# Shaping an antibody interface against a streptococcal YolD-like protein

## The starting design

The starting design is an antibody Fv modelled against a YolD-like protein from Streptococcus, possibly a single domain of it. Structures and binding effects here are all model predictions, and experiments might show otherwise.

Target sequence: MLIFSTDLAPVEKLHLLSQLYISQLKGCFVVKEKKQKTTIIGVVRELSPQTLSIRTNEEYRLIEVADILEIRLWEEGIYD

Starting design: VH: QVQLQQSGPELVRPGVSVKISCKGSGYTFTKYNIHWVKQSHAESLEWIGVINPEDGNTNYNQKFKDKATMTVDISSSTAYLELARLTSEDSAIYYCARFDLLSHPLTYWGQGTLVTVSS VL: DIVMTQTPKFLLVSAGDKVTITCKASQSIYDFLTWYQQKPGQSPKLLIYYASNRHTGVPDRFTGSGYGTDFTFTISTVQAEDLAVYFCQQLLLLPVTFGGGTKVEIK

Structure prediction before any mutation:
Amino acid sequence: MLIFSTDLAPVEKLHLLSQLYISQLKGCFVVKEKKQKTTIIGVVRELSPQTLSIRTNEEYRLIEVADILEIRLWEEGIYD
Amino acid sequence: QVQLQQSGPELVRPGVSVKISCKGSGYTFTKYNIHWVKQSHAESLEWIGVINPEDGNTNYNQKFKDKATMTVDISSSTAYLELARLTSEDSAIYYCARFDLLSHPLTYWGQGTLVTVSS
Amino acid sequence: DIVMTQTPKFLLVSAGDKVTITCKASQSIYDFLTWYQQKPGQSPKLLIYYASNRHTGVPDRFTGSGYGTDFTFTISTVQAEDLAVYFCQQLLLLPVTFGGGTKVEIK
């Protein structure tokens, strides 16, 4: 299980994101949006050092790398 | 004891298709994606794409989007690469490979499948 | 696509020599660089990941360094069994791209 917090160096966040991107594995991302935390479950489809796009079951989400608070591998039955 | 066992060599005529296989064992097949790599010469490696066995989701190198089709059969723990309308430029060794996500990218490689396109 | 330029293409060396191979990326890939060894008739084998970390079981004579665009792979004292083609690979962005390879032969 991959876990990232805002206490990690930016390059370590990018390591985890790149691994998920290259492997095309489904991830679980906790993202700061304005004043809220939002959980996004999906596959990273595009990645740059600054932004990523995540394909969810329903839509494409464009996200700033800096706004990601947590990263985990998605596990069926654990997430609501 | 993670193993990726590929199908045997193919000798084919130009214009036909070939489908090669990669059977994964020693791990949970649906938990790790399969990458495909082409080696045209000893010093020429090209990434074809990646497939997620759980849902069949794919990402192709644009260069191969009209040439290659990746599929999986979960029940047999087998990934497939189909190559269409073969030409001599498709003659190569084709590898499947698996990530070790947490620490070691592309750690496990199949033995390779030689495809020879001859007239 | 990120272009990986690998030099030299060929080295003929004696056992015990130091081998140095370089890889240059067309844009910063930070430390997202992997080195592989491919012996004749075999699949590629992982040696170094994230530019400088040896994979389990890889002898200490194999080292890697670099960050950004310029990367170096070194065999400190080459052995006869090190005859192979060596590849770098970037793993920052899709499509994954490889260097052109370096064939190392032992005379």
């Amino acid at each position: 299980m991959l876990i990232f917090s805002t206490d990690l160096a930016p390059v370590e966040k990018l390591h985890l994101l790149s691994q998920l991107y290259i492997s095309q594995l489904k991830g679980c991302f906790v993202v700061k949006e304005k004043k809220q935390k939002t959980t996004i479950i999906g596959v990273v489809r595009e990645l740059s050092p600054q932004t990523l796009s995540i394909r969810t079951n329903e839509e494409y989400r464009l996200i700033e790398v800096a706004d990601i608070l947590e990263i985990r591998l998605w596990e069926e039955g654990i997430y609501d | 004891q993670v193993q990726l066992q590929q199908s045997g060599p193919e000798l084919v005529r130009p214009g036909v298709s070939v489908k090669i296989s990669c059977k994964g064992s020693g791990y949970t097949f649906t938990k790790y994606n399969i990458h495909w790599v082409k080696q045209s010469h000893a010093e020429s490696l090209e990434w074809i794409g990646v497939i997620n066995p759980e849902d069949g989701n794919t990402n192709y190198n644009q260069k191969f989007k009209d040439k290659a089709t990746m599929t999986v059969d979960i029940s047999s723990s087998t990934a497939y690469l189909e190559l269409a309308r073969l030409t001599s430029e498709d003659s190569a060794i084709y590898y499947c490979a698996r990530f070790d996500l947490l620490s070691h990218p592309l750690t496990y490689w199949g033995q390779g499948t030689l495809v020879t396109v001859s007239s | 696509d990120i272009v990986m330029t690998q030099t030299p293409k060929f080295l003929l060396v004696s056992a015990g020599d130091k081998v140095t191979i370089t890889c240059k990326a067309s844009q910063s890939i930070y430390d997202f660089l992997t080195w592989y060894q491919q012996k004749p008739g075999q699949s590629p084998k992982l040696l170094i990941y994230y530019a400088s970390n040896r994979h389990t079981g890889v002898p200490d004579r194999f080292t890697g360094s670099g960050y950004g665009t310029d990367f170096t792979f070194t065999i400190s004292t080459v052995q006869a069994e090190d005859l192979a083609v060596y590849f770098c690979q970037q793993l920052l962005l899709l499509p994954v791209t490889f260097g052109g390879g370096t064939k190392v032969e032992i005379k």

Numbering is sequential along each chain rather than by an antibody scheme. Binder residues are marked heavy or light, and all others belong to the target.

The Fv lies along a target helix and the loop that follows it. The light chain covers Leu14, His15, Ser18, Tyr21 and Ile22, while the heavy chain meets Gln19, the helix end at Ser23, Gln24 in the loop and Arg45 on a strand. Each variant is made from, and compared with, the best design so far, called the parent.

## The helix face and its margins

Mutating light Phe32 to Met makes predicted binding about the same. The ring lies against target Leu14, His15 and Ser18, whereas the slimmer methionine keeps only His15. The broader aromatic contact therefore seems dispensable, although the change is not retained.

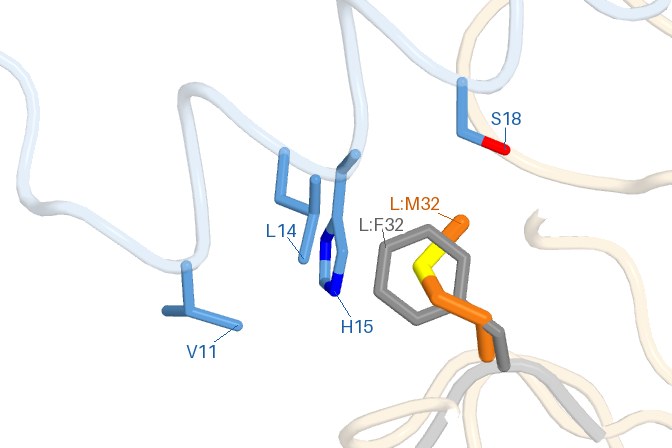
Light Phe32 to Met beside target Val11, Leu14, His15 and Ser18, with the old side chain gray, the new one orange and target residues blue. In every panel, a dashed line is a polar contact in that particular model; the text counts only contacts that most of the models share.

For the heavy Lys31 to Ser variant, the modelled interface binds much as before. The lysine has no stable contact, and serine only grazes target Leu25 and Ile78, as befits a peripheral position. Heavy Asn57 loses its hydrogen bond to Arg45 without evident cost, and the parent stays.

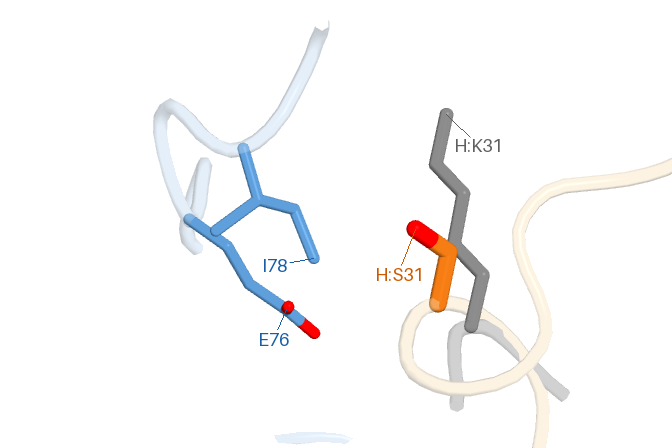
Heavy Lys31 to Ser near target Glu76 and Ile78.

The variant combining heavy Asn33 to Ala, heavy Glu54 to Lys and light Phe32 to Met looks like a large improvement in predicted binding. Heavy Ala33 still rests on target Ser23 but gives up asparagine's hydrogen bond to its backbone. Heavy Lys54 lacks the glutamate's faint contact with Trp74, and light Met32 again covers only His15. Heavy Leu102 moves from Leu2 onto Leu16 and Gln19. A small residue at the helix end may let the chains settle better, but this variant cannot apportion credit. It becomes the parent, with all three mutations.

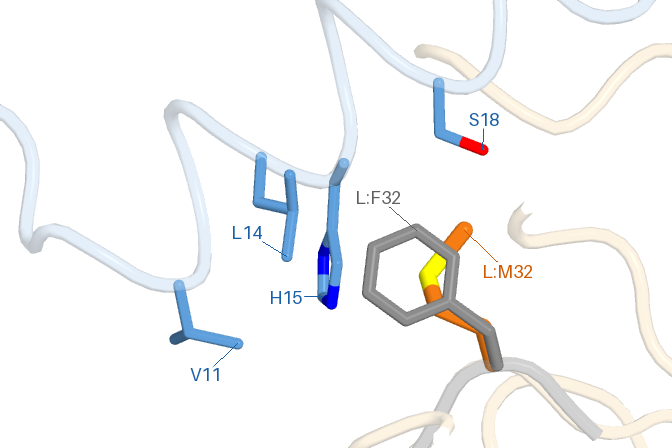
Light Phe32 to Met with target Val11, Leu14, His15 and Ser18.

Changing light Met32 to His weakens predicted binding. Histidine keeps the packing on target His15 and adds a hydrogen bond to it, but heavy Leu101 loses its backbone bond to Gln19. A rigid polar ring may fit this partly greasy surface less well than a flexible thioether, so methionine remains.

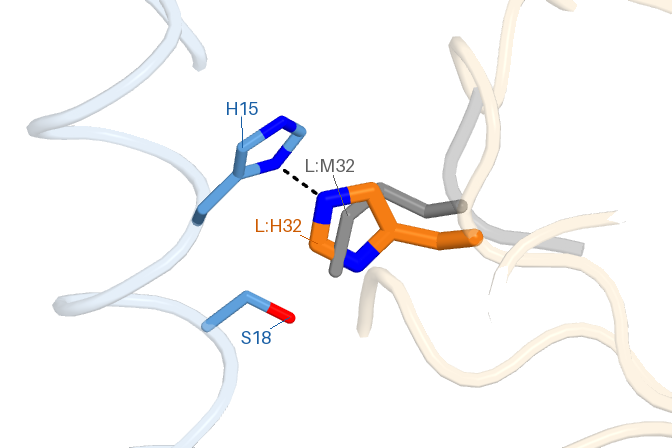
Light Met32 to His next to target His15 and Ser18.

## Heavy CDR3 and the light-chain loops

With heavy Leu101 changed to Ile, the interface is predicted to bind about equally well. The backbone hydrogen bond to target Gln19 survives, and isoleucine adds side-chain packing there. A main-chain interaction can plausibly tolerate either isomer, and leucine is kept.

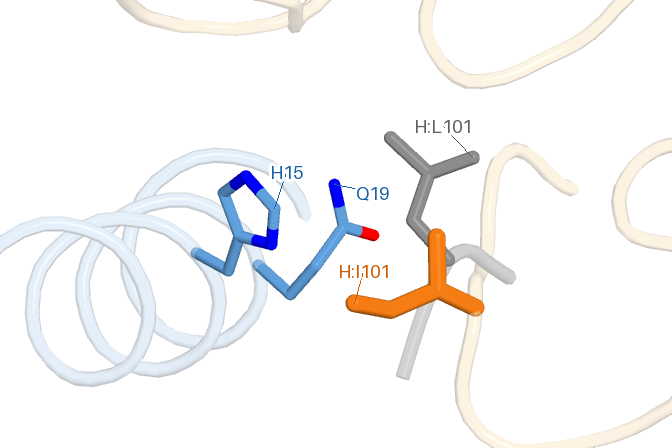
Heavy Leu101 to Ile near target His15 and Gln19.

The heavy Asp100 to Lys mutant looks like a step backward in the predictions and is set aside. Aspartate only brushes target Gln19, and lysine makes no lasting contact. Next door, however, heavy Leu101 loses its bond to Gln19 and heavy Leu102 leaves Leu16, suggesting that the charge reversal disturbs the loop.

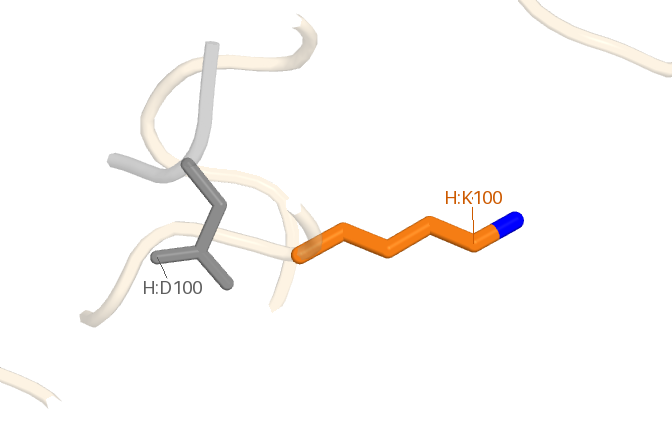
Heavy Asp100 to Lys, with the old binder laid onto the new pose and no target residue close enough to draw.

Shortening light Leu94 to Val lowers predicted affinity. Either side chain sits on target Tyr21 and Ile22, but with valine the neighbouring light Leu93 loses Tyr21. The shorter, β-branched residue probably fills this hydrophobic patch less completely, and leucine stays.

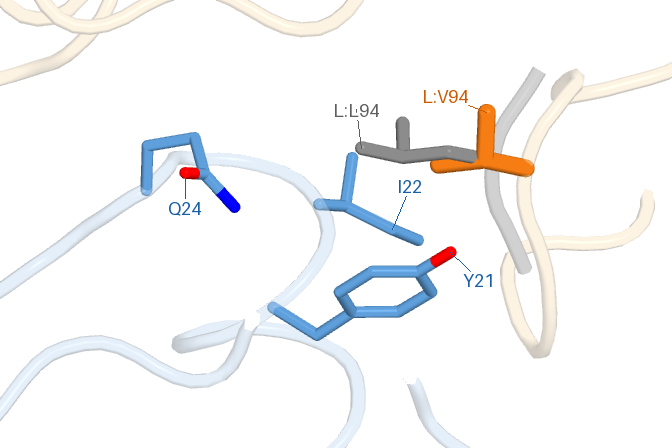
Light Leu94 to Val against target Tyr21, Ile22 and Gln24.

When light Tyr30 becomes Leu, light Met32 becomes Tyr and light Leu94 becomes Tyr, the interface is predicted to bind far worse. In the parent these positions cover target Leu14 and Pro49, His15, and Tyr21 and Ile22, respectively. The variant has no reliable modelled placement, so its contacts cannot be read. Crowding of the helix by the new rings is one possibility, and none of the changes is kept.

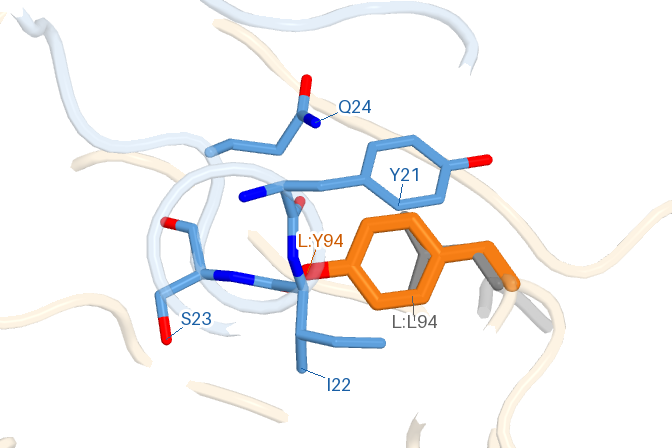
Light Leu94 to Tyr, with the variant laid onto the earlier design's pose, near target Tyr21, Ile22, Ser23 and Gln24.

## The neighbouring strand and the flanks of the helix

The heavy Asn57 to Lys mutant is a setback for predicted binding. Asparagine sits at the edge of target Val43 and Arg45, and lysine brings a positive charge close to that arginine. Repulsion likely outweighs a new salt bridge between heavy Lys31 and Glu75, and the parent is unchanged.

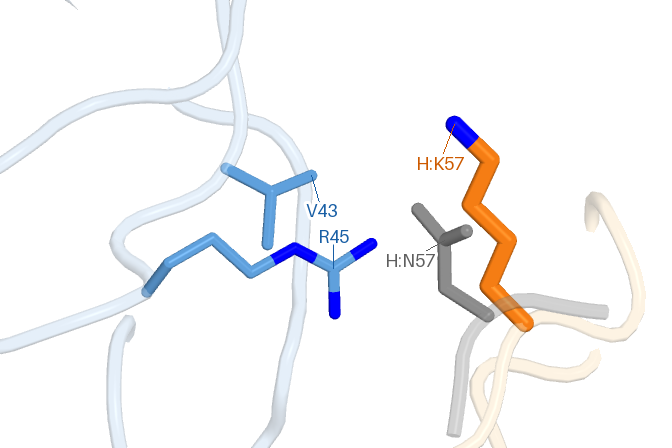
Heavy Asn57 to Lys beside target Val43 and Arg45.

Returning light Met32 to Phe makes predicted binding weaker, so methionine is retained. The ring regains target Leu14 and Ser18 alongside His15, and the contacts thus do not explain the loss. Since the two residues are nearly equivalent in the starting design, the preference for methionine appears to depend on the accompanying heavy-chain mutations.

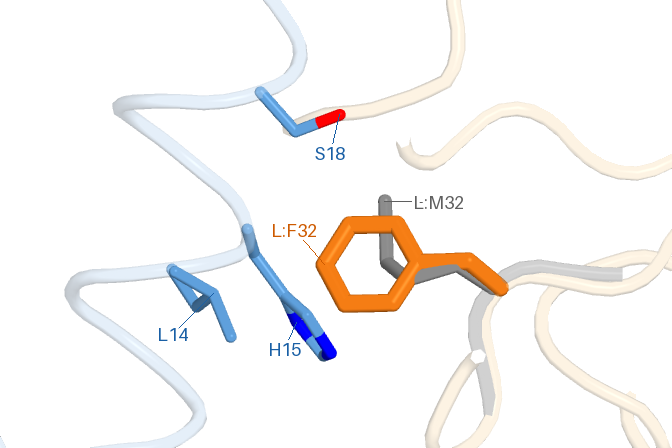
Light Met32 to Phe with target Leu14, His15 and Ser18.

For the variant carrying heavy Asn52 to Ala, light Tyr50 to Asn and light Leu94 to Glu, the computed interface binds worse. Heavy Ala52 trades a hydrogen bond to the target Gln24 backbone for packing on Gln24 and Leu25. Light Asn50 scarcely reaches His15, and light Glu94 puts a charge against Tyr21 and Ile22. Light Leu91 also loses its backbone bond to Ser18. Any of these could contribute, and the set is discarded.

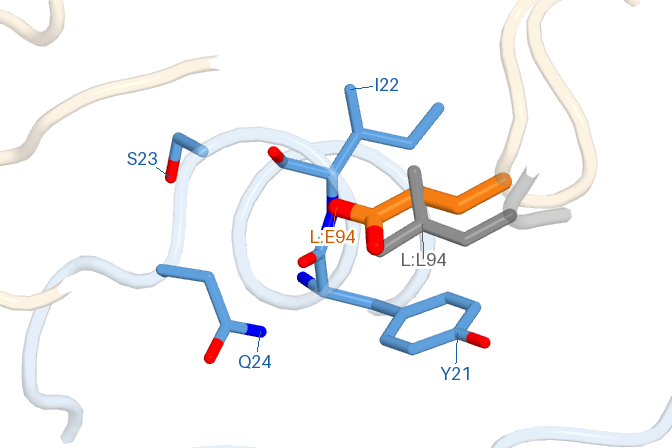
Light Leu94 to Glu near target Tyr21, Ile22, Ser23 and Gln24.

Taken together, heavy Val50 to Phe, heavy Leu102 to Phe and light Leu92 to Tyr look like a loss in predicted affinity. Heavy Phe50 meets target Gln24 instead of Ser23, and heavy Phe102 lets go of Leu16 and Gln19. Light Tyr92 reaches Pro49, abandoning Leu14 and the backbone bond to Ser18. The whole Fv shifts, and its bonds to Gln19 and the Gln24 backbone break. The combined bulk seems hard to accommodate and is not carried forward.

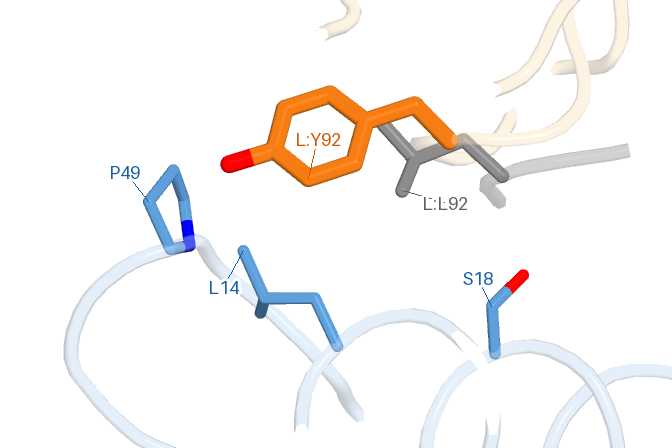
Light Leu92 to Tyr among target Leu14, Ser18 and Pro49.

Replacing heavy Leu102 with Asn reduces predicted binding. Leucine lies on target Leu16 and Gln19, whereas asparagine turns to Met1, packing on it and bonding to its backbone. Heavy Leu101 loses its bond to Gln19 as well. An aliphatic residue may better hold the loop against the helix, and leucine remains.

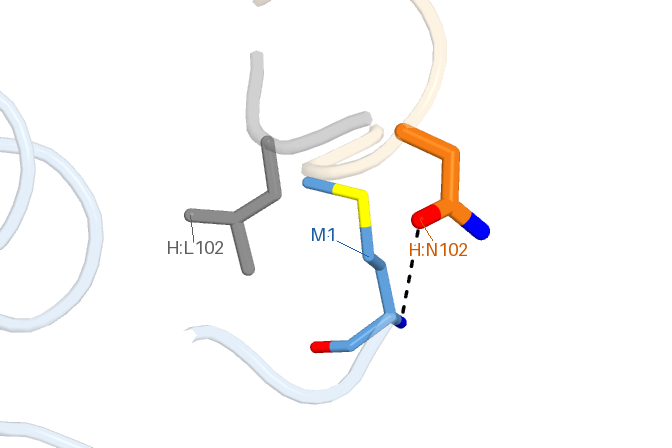
Heavy Leu102 to Asn beside target Met1, with the old binder laid onto the new pose.

With heavy Lys31 to Asp, heavy Ala33 to Asn and light Tyr30 to Phe, the interface is expected to bind far worse. The parent's residues respectively skim target Leu25 and Glu76, rest on Ser23, and cover Leu14 and Pro49. No dependable pose emerges for the variant, which is dropped. An acid near Glu76 or renewed bulk at Ser23 might be responsible, but neither is separated from the loss of the tyrosine hydroxyl.

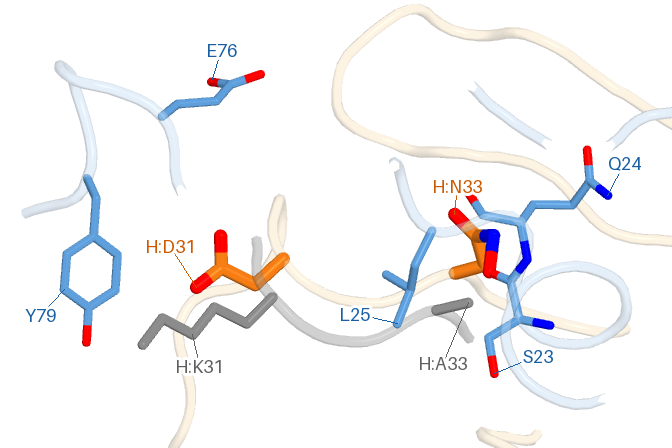
Heavy Ala33 to Asn and heavy Lys31 to Asp near target Ser23, Gln24, Leu25, Glu76 and Tyr79.

## The end of the helix and the adjoining loop

The heavy Asp55 to Glu mutant looks like an improvement in predicted binding. Aspartate makes no consistent contact, while glutamate, one methylene longer, just reaches target Lys26. Heavy Asn57 also gains a hydrogen bond to the Gln24 backbone. Bringing the acid nearer a positive charge plausibly helps, and this variant becomes the parent.

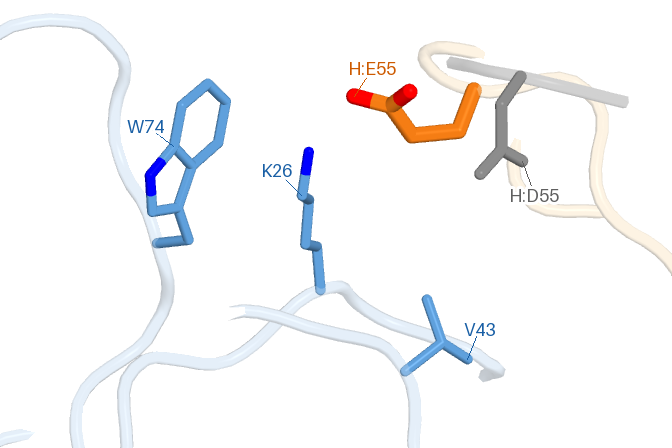
Heavy Asp55 to Glu with target Lys26, Val43 and Trp74.

Mutating heavy Pro105 to Ala strengthens predicted binding, and the change is carried forward. Neither residue holds a contact with the target, so the effect is presumably indirect. Heavy His35 gains a hydrogen bond to the Ile22 backbone, and heavy Phe99 packs onto Ile22 and Ser23 while giving up its backbone bond to Gln19. Heavy Val50 leaves Ser23, and heavy Leu102 leaves Leu16. Releasing proline's constraint may let CDR3 reseat around the helix end.

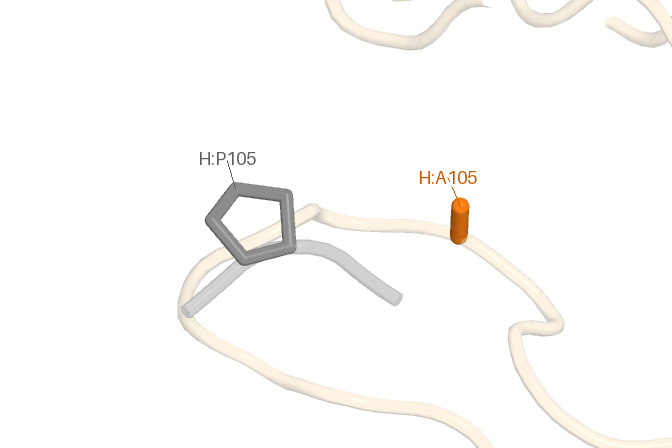
Heavy Pro105 to Ala, with the old binder laid onto the new pose and no target residue within drawing range.

For the light Leu94 to Phe variant, the modelled interface binds far worse. The ring still contacts target Tyr21 and Ile22, but heavy His35 loses its packing on Ile22 and heavy Asn59 loses Gln24. Given that valine is also disfavored, the site appears closely matched to leucine, which stays.

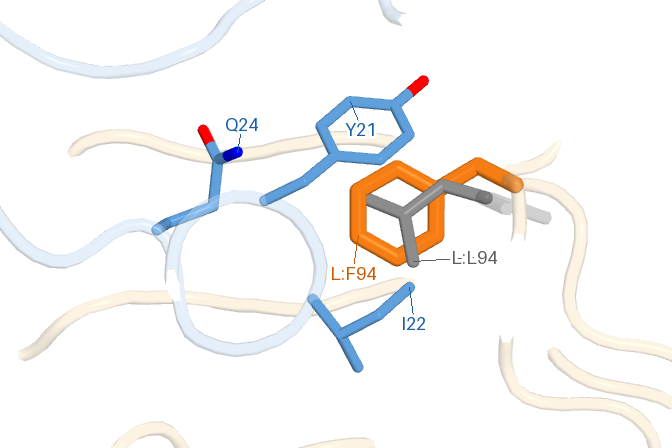
Light Leu94 to Phe against target Tyr21, Ile22 and Gln24.

The light Leu91 to Phe mutant represents a step backward in predicted affinity and is not adopted. It keeps the backbone hydrogen bond to target Ser18 and adds packing on Ile22. These contacts do not account for the decline, though the ring may be a strained fit.

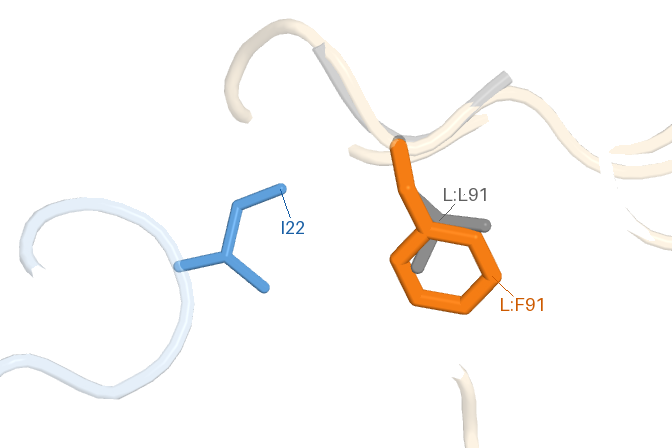
Light Leu91 to Phe beside target Ile22.

## The resulting design

The best design overall carries heavy Asn33 to Ala, Glu54 to Lys, Asp55 to Glu and Pro105 to Ala, together with light Phe32 to Met. It is predicted to bind far better than the starting design. In its confidently modelled interface, heavy Glu55 forms a salt bridge with target Lys26, and heavy His104 hydrogen-bonds to Ser18.

Final design: VH: QVQLQQSGPELVRPGVSVKISCKGSGYTFTKYAIHWVKQSHAESLEWIGVINPKEGNTNYNQKFKDKATMTVDISSSTAYLELARLTSEDSAIYYCARFDLLSHALTYWGQGTLVTVSS VL: DIVMTQTPKFLLVSAGDKVTITCKASQSIYDMLTWYQQKPGQSPKLLIYYASNRHTGVPDRFTGSGYGTDFTFTISTVQAEDLAVYFCQQLLLLPVTFGGGTKVEIK

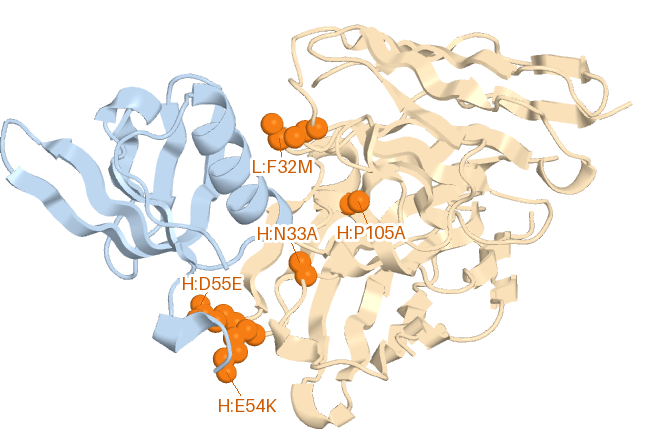
The whole final complex, with the target pale blue, the binder pale orange and side chains that differ from the start as orange spheres.

## What the target wants from a binder

The predictions favor a close fit along the target helix, largely from medium-sized nonpolar side chains. Tyr21 and Ile22 are best met by leucine at light 94, and His15 by methionine at light 32 in the improved background, flanked by light Asp31 and Tyr50. Backbone hydrogen bonds run from light Leu91 and Leu92 to Ser18, and from heavy Leu101 to Gln19, where isoleucine also serves. Leucine is preferred at heavy 102.

At the helix end, the favored design places heavy Ala33 and Phe99 against Ser23, with heavy His35, Asn52 and Asn57 bonding to the exposed backbone of Ile22 and Gln24. Glutamate at heavy 55 suits Lys26, and alanine is preferred to proline at heavy 105.

The predictions disfavor lysine at heavy 57, near target Arg45, and at heavy 100, along with aromatic rings at light 32, 91 and 94 in the improved designs. An added contact is no guarantee of better predicted binding, particularly when neighbouring residues lose their hold on the helix.